Scientist: The target is a ring-cleaving dioxygenase from Pseudomonadota, with this sequence: MKTLHQSRFEHFGINVMDIKKMEKFYCTMFGFVASDRGKRFNGTNIVFLTKSANDHHQLVLIDGRPPEAEYSTINQISFGLTDLDELRNAYETLIKMGIDPVDIIQIDHGNAWSFYTKDPEGNPLELFCDSPWHTPQPCRGDLDISKSSEVIMKQTEKLCRSRPGFSTREEWSLKMEKTMARAVEA

The starting design is a minibinder of 65 residues: GYTEEERERMWEEFLRDQRRANEEHKAELRRRYDPDDPRDRRAYRRELWDFVWRAFDRYADEVNR

Computed backbone of the complex, before any changes:
């Protein structure tokens, strides 16, 4: 039996407690637009969000999250930024909005620099950008975004080079392409 | 609706005003809660969280009018 190797990951949906609030959050914070809104057959509201004109939806919001569901079974929803300057601007934005710094976890993964926080209903969010290096995961170094990009870059290269399995991101990508080609053939 | 330039100004004004509002709100909360007491700390953090998102919600209503 062959696997569905032609499949592509496209989108997912989350259940929300307050669909109007959550639509406003994702649209205003991340630039989604609502491509459609409606009611499902069972009367619950549904909103389709996208950031791409070629996709009807990338994120779907659906009424029905129970108020007693205090955490999400989705571990994180991740948004990639272009570089450390944009990541720094994102951090400053969260702070200016009033998010407590203790609620924003900064991690140097070696392969990427990340912030972890939460959306208004407590679903974990990650904001990240890629580094030019690779080190096997998991890797959880300390990130301090207040330092200059030059200092952070040097720190991260040193971190990655100190671990077994270091490579550049480009070298890792080439190896991964080969691995993916073998998986399709199998 | 607003132009992109107007939206950028509104965003910067929101962030500037929110810094002041958050400090005032924390001061108000400290008159009612001791954040070092575990029971009060939970309520304190919940009310700060709610304040942040109520303010953002009002901003979103205005900017998307």
């Amino acid at each position: 039996m062959k696997t569905l190797h032609q499949s592509r990951f496209e989108h997912f949906g989350i259940n929300v407690m307050d669909i109007k609030k959550m639509e406003k959050f994702y649209c205003t914070m991340f630039g989604f637009v609502a491509s459609d809104r409606g009611k499902r057959f069972n009367g619950t509201n549904i909103v389709f969000l996208t950031k791409s004109a070629n996709d009807h939806h990338q994120l779907v919001l659906i009424d029905g999250r129970p108020p007693e569901a205090e955490y999400s079974t989705i571990n994180q929803i991740s948004f990639g930024l272009t570089d450390l300057d944009e990541l720094r601007n994102a951090y400053e934005t969260l702070i200016k909005m009033g998010i407590d710094p203790v609620d924003i976890i900064q991690i140097d993964h070696g392969n990427a620099w990340s912030f972890y926080t939460k959306d208004p209903e407590g679903n974990p969010l990650e904001l990240f950008c890629d580094s030019p290096w690779h080190t096997p995961q998991p890797c959880r170094g300390d990130l301090d975004i207040s330092k200059s990009s030059e200092v952070i870059m040097k720190q991260t290269e040193k971190l990655c080079r100190s671990r077994p399995g270091f490579s550049t991101r480009e070298e890792w990508s080439l190896k991964m392409e080969k691995t993916m080609a073998r998986a399709v053939e199998a | 609706g607003y132009t992109e330039e107007e939206r950028e100004r509104m965003w910067e004004e929101f962030l500037r005003d929110q810094r002041r509002a958050n400090e005032e709100h924390k001061a108000e909360l400290r008159r009612r809660y001791d954040p070092d007491d575990p029971r009060d700390r939970r309520a304190y953090r919940r009310e700060l969280w709610d304040f942040v998102w109520r303010a953002f919600d009002r901003y979103a209503d205005e900017v998307n009018r």

How does it sit on the target?

Colleague: The structures and binding effects here are all inferred by computation, and none is measured. The binder uses two helices. From its second helix, Val52, Trp53 and Phe56 cover a largely hydrophobic patch around target Phe25, Met29 and Met97. To one side, binder Trp49 meets target Ile99 and Lys118, and binder Arg45 pairs with target Asp103. To the other, binder Asp57 and Asp61 form salt bridges with target Lys24, while binder Tyr59, Ala60 and Asn64 gather around target Thr28. The first helix lays Trp11, Leu15, Gln18 and Asn22 along target Thr93, Lys96 and Met97.

Scientist: Taking that as the parent sequence, what does Trp53Asp do?

Colleague: Predicted binding is much weaker. The tryptophan rests against target Phe25, Met97, Ile99 and Pro120, and with aspartate the binder cannot be placed reliably. The replacement probably costs twice, by removing a broad nonpolar surface and by putting a charge among hydrophobic neighbors.

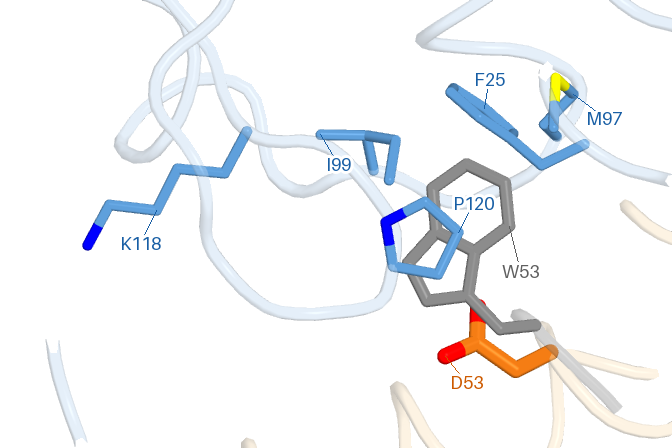
Trp53Asp is laid onto the parent's pose near target Phe25, Met97, Ile99 and Pro120, with the old side chain gray, the new one orange and target residues blue. The close-ups each come from a single predicted structure, whose polar contacts are dashed; the text goes by what most predictions agree on, which may be fewer bonds.

Scientist: What about the tryptophan a turn earlier, with Trp49Ser?

Colleague: That is a predicted loss. The indole ring lies against target Ile99 and Lys118, while the serine variant has no dependable pose. Serine is presumably too short and polar to cover the same surface.

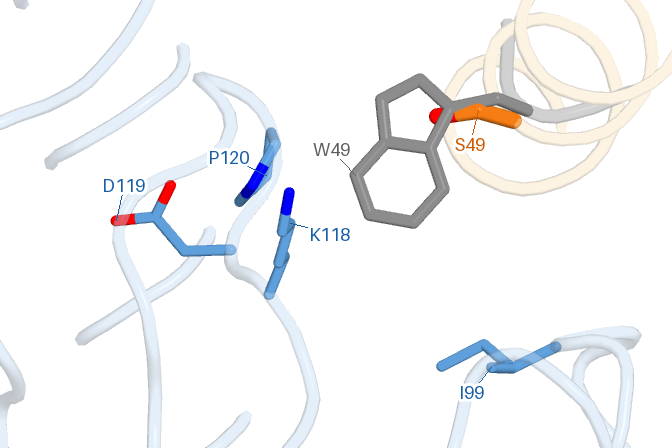
Trp49Ser is shown with target Ile99, Lys118, Asp119 and Pro120.

Scientist: And exchanging one ring for another, with Tyr59His?

Colleague: It is computed to be strongly unfavorable. Tyr59 leans on target Thr28, and with histidine the binder's position becomes uncertain. A smaller, more polar ring may pack less well, though that contact alone hardly explains so large an effect.

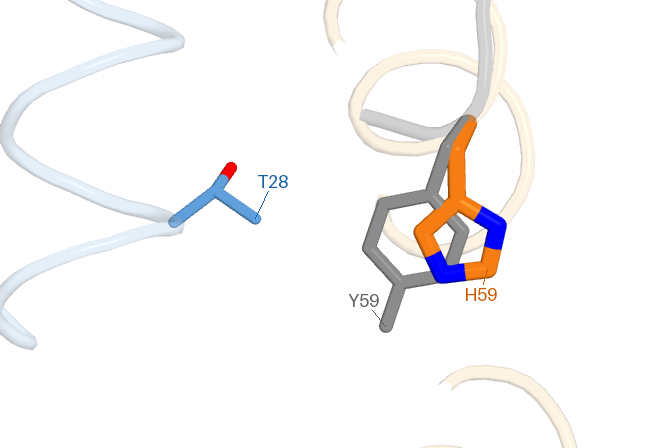
Tyr59His is overlaid on the parent's pose beside target Thr28.

Scientist: On the first helix, how does Leu15Tyr fare?

Colleague: It is predicted to be neutral. Leucine touches target Lys96 and Met97, whereas tyrosine keeps only Lys96. Binder Trp11 gains contact with target Lys96, and binder Trp53 with target Asp119. Against that, binder Asn22 loses its hydrogen bond to the target Met97 backbone, and binder Val52 and Phe56 lose contact with target Met97 and Met29, respectively. These shifts may cancel, and the parent sequence keeps leucine.

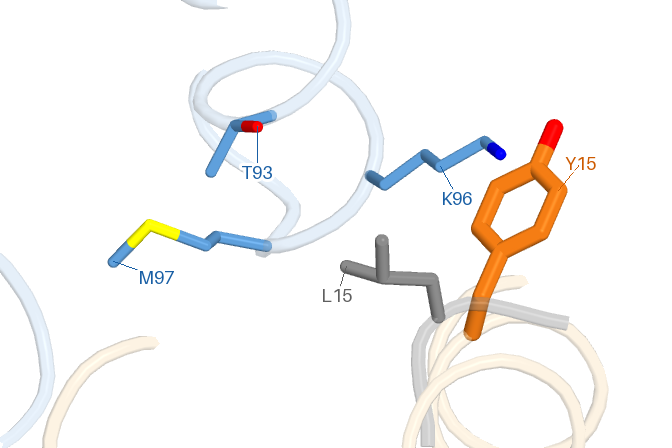
Leu15Tyr appears beside target Thr93, Lys96 and Met97.

Scientist: What happens with Val52Trp?

Colleague: There is a large predicted loss. Valine fits against target Met97 and Gly98, and no convincing complex emerges with tryptophan. Because glycine has no side chain, the binder lies close to the target backbone here, probably leaving no room for an indole.

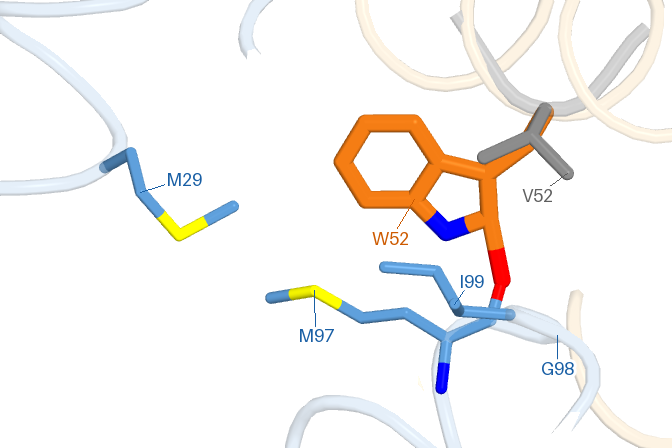
Val52Trp is drawn with target Met29, Met97, Gly98 and Ile99.

Scientist: Back at position 15, what about Leu15Met?

Colleague: Predicted binding is weaker. Leucine's contacts with target Lys96 and Met97 give way to an uncertain pose. Methionine's flexibility could be a cost, but the contacts do not explain why tyrosine is tolerated and methionine is not.

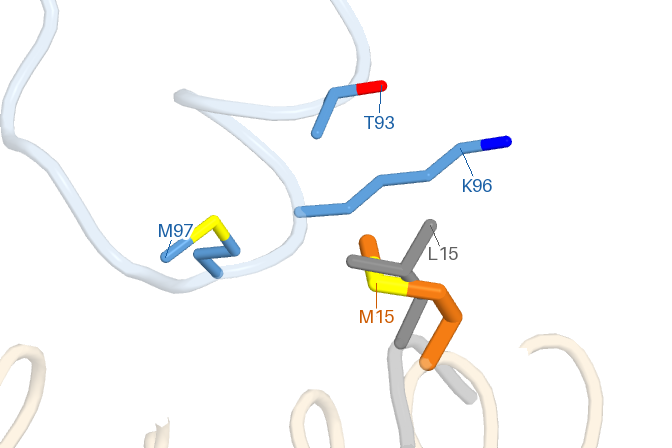
Leu15Met is shown near target Thr93, Lys96 and Met97.

Scientist: And next door, Phe14Tyr?

Colleague: That gives a predicted gain, and the variant becomes the parent sequence. Phenylalanine only grazes target Met97, while tyrosine settles against it. Binder Trp11 loses contact with target Met97, and binder Trp49 with target Ile99. Aromatic rings pair well with methionine's polarizable sulfur, so the fuller contact may outweigh those losses. No hydrogen bond from the new hydroxyl to the target is evident.

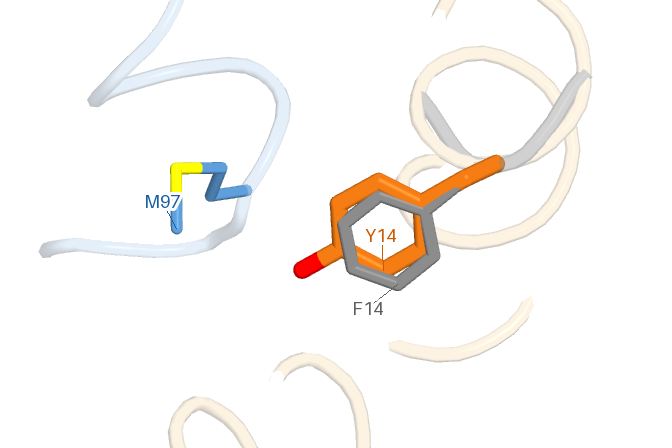
Phe14Tyr is drawn beside target Met97.

Scientist: With Tyr14 in place, what does Ala60Met do?

Colleague: It is predicted to be strongly deleterious. Alanine's methyl group tucks against target Lys24 and Thr28, and the methionine variant finds no reliable placement. A long side chain probably crowds this close approach.

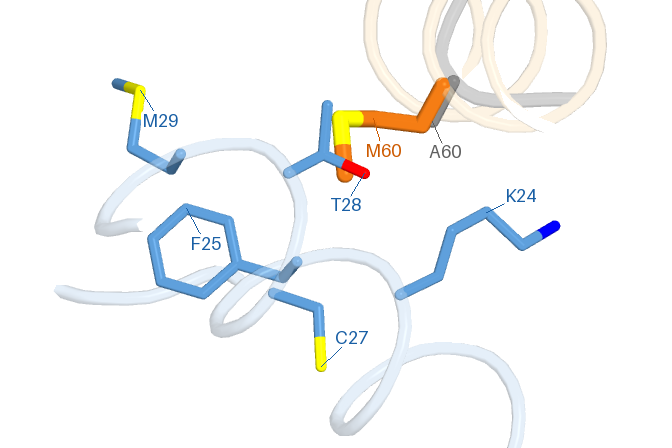
Ala60Met is superimposed on the parent's pose near target Lys24, Phe25, Thr28 and Met29.

Scientist: How about Phe56Val?

Colleague: Predicted binding is far weaker. The ring spans target Phe25, Thr28, Met29 and Met97, and without it the pose is unresolved. Valine is also hydrophobic, but it likely cannot reach across this patch, and its branching near the backbone suits a helix less well.

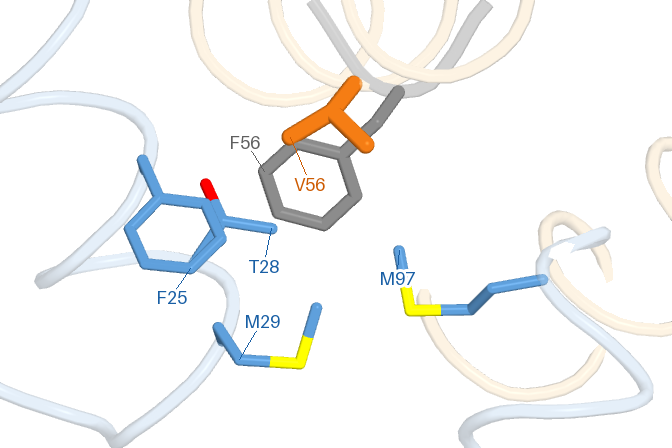
Phe56Val appears among target Phe25, Thr28, Met29 and Met97.

Scientist: What is the effect of Tyr14Arg?

Colleague: A large predicted loss. Tyrosine's packing against target Met97 is exchanged for a complex that cannot be modelled with confidence. Arginine has the length, but its flexible, charged side chain seems a poor substitute for a ring beside methionine.

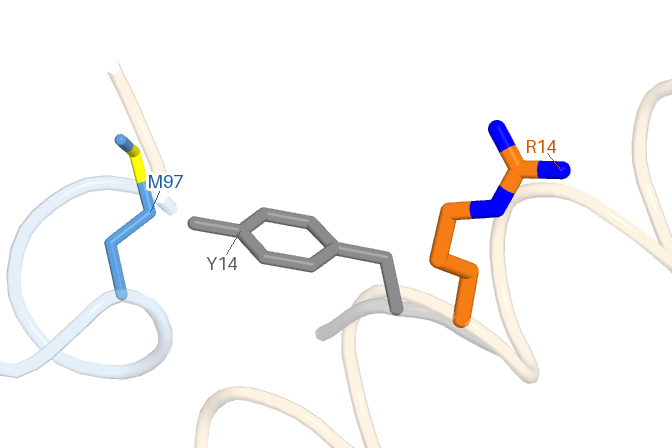
Tyr14Arg is laid onto the parent's pose next to target Met97.

Scientist: And Arg45Ala, on the second helix?

Colleague: Predicted binding is essentially unchanged. In the parent sequence, Arg45 forms salt bridges with target Asp100 and Asp103, whereas alanine just brushes Asp103. Binder Arg41 now pairs with target Asp100, which may compensate. Binder Leu15 and Asn22 gain contacts with target Met97 and Gly98, respectively, while binder Gln18 and Trp49 lose their packing against target Met97 and Pro120. Arg45 is retained.

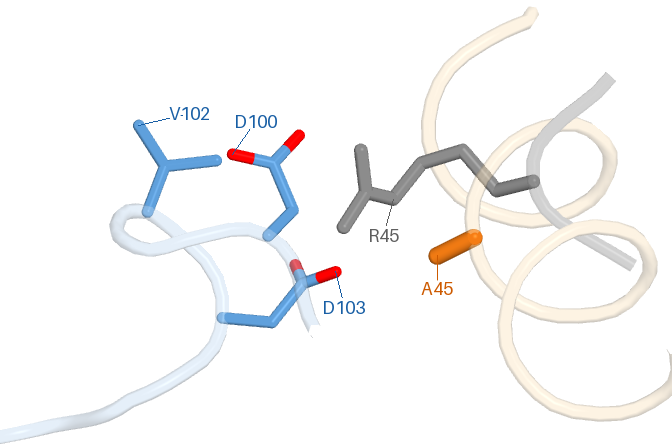
Arg45Ala is shown with target Asp100, Val102 and Asp103.

Scientist: What does Tyr14Ile give?

Colleague: It is computed to be highly unfavorable. The ring that lies on target Met97 is gone, and no trustworthy pose remains. Taken with phenylalanine, tyrosine and arginine, this suggests that position 14 needs an aromatic shape, and that hydrophobicity alone is insufficient.

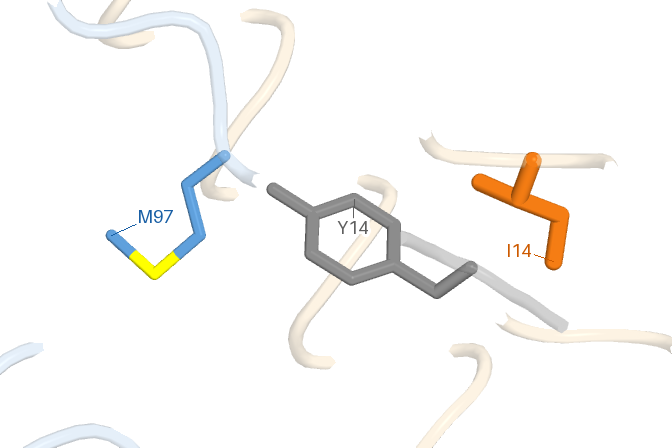
Tyr14Ile is pictured with target Met97.

Scientist: How does Asn22Ser compare?

Colleague: Predicted binding is stronger, so Ser22 joins Tyr14 in the parent sequence. Asparagine hydrogen-bonds to the target Met97 backbone, while serine only skims target Lys96, Met97 and Gly98. However, binder Arg19 now rests against target Lys96, and their backbones share a hydrogen bond. The smaller residue may let this stretch of helix settle closer, trading one interaction for better ones nearby.

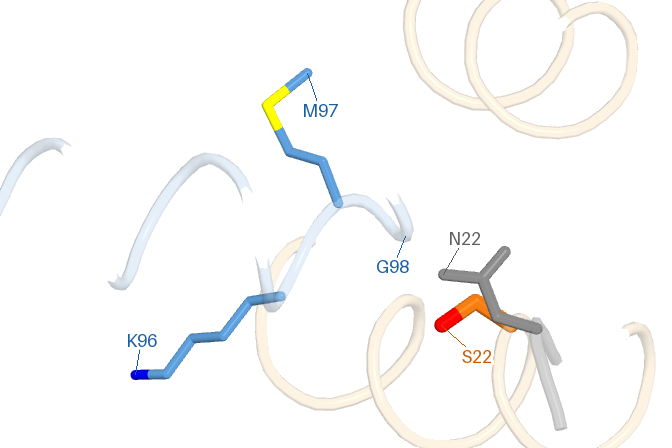
Asn22Ser is drawn near target Lys96, Met97 and Gly98.

Scientist: What about reversing a charge, with Arg41Glu?

Colleague: That is predicted to be neutral, and it is not carried forward. Neither side chain makes a lasting contact with the target. With binder Arg45 present, the charge at position 41 appears to matter little.

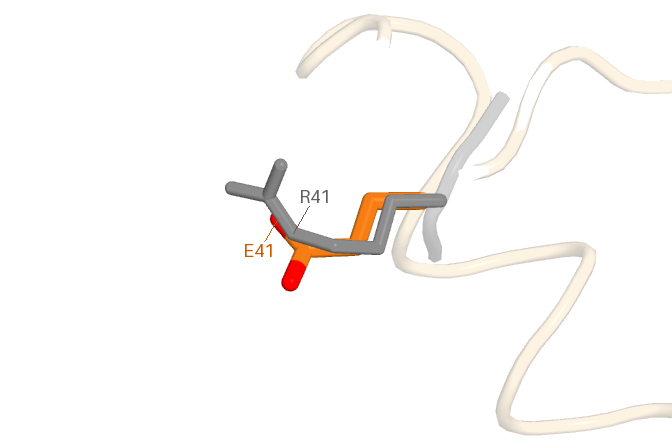
Arg41Glu is shown with no target residue close enough to draw.

Scientist: And Glu8Asp?

Colleague: Predicted binding stays about the same, so Glu8 remains. Neither residue engages the target consistently, and the charge is preserved. Binder Trp49 loses contact with target Pro120, at no apparent cost.

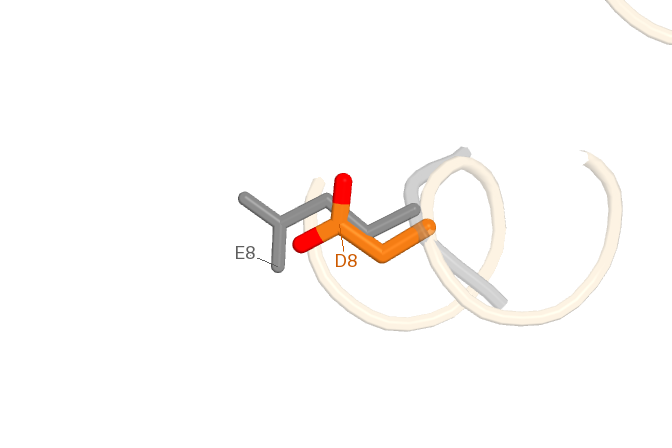
Glu8Asp appears without target residues, since none lies near enough.

Scientist: Which design comes out best overall?

Colleague: The one carrying Phe14Tyr+Asn22Ser, whose predicted binding is much stronger than the starting design's and whose interface is modelled with confidence: GYTEEERERMWEEYLRDQRRASEEHKAELRRRYDPDDPRDRRAYRRELWDFVWRAFDRYADEVNR

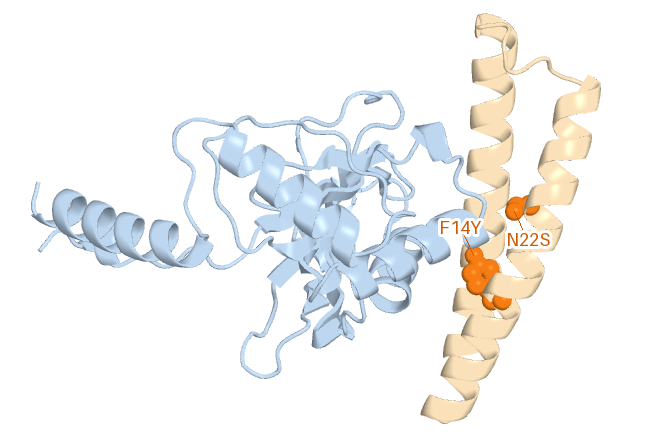
The final complex shows the target in pale blue and the binder in pale orange, with the Phe14Tyr+Asn22Ser side chains as orange spheres.

Scientist: So what does this target want from a binder?

Colleague: The predictions favor aromatic cover for the patch around target Phe25 and Met97, supplied by binder Trp53 and Phe56, with Tyr14 also meeting Met97. They favor large rings on the flanks too, with binder Trp49 near target Lys118 and binder Tyr59 on target Thr28. Compact side chains are preferred at binder positions 52, 60 and 22, where valine, alanine and serine appear to allow a close fit.

Binder Asp57 and Asp61 keep their salt bridges to target Lys24, although no variant tests their worth. There is some latitude at binder positions 8, 41 and 45, and position 15 accepts leucine or tyrosine but fares worse with methionine. Above all, the predictions argue against swapping the interface rings for smaller or charged residues, and against adding bulk where the second helix already lies close to the target.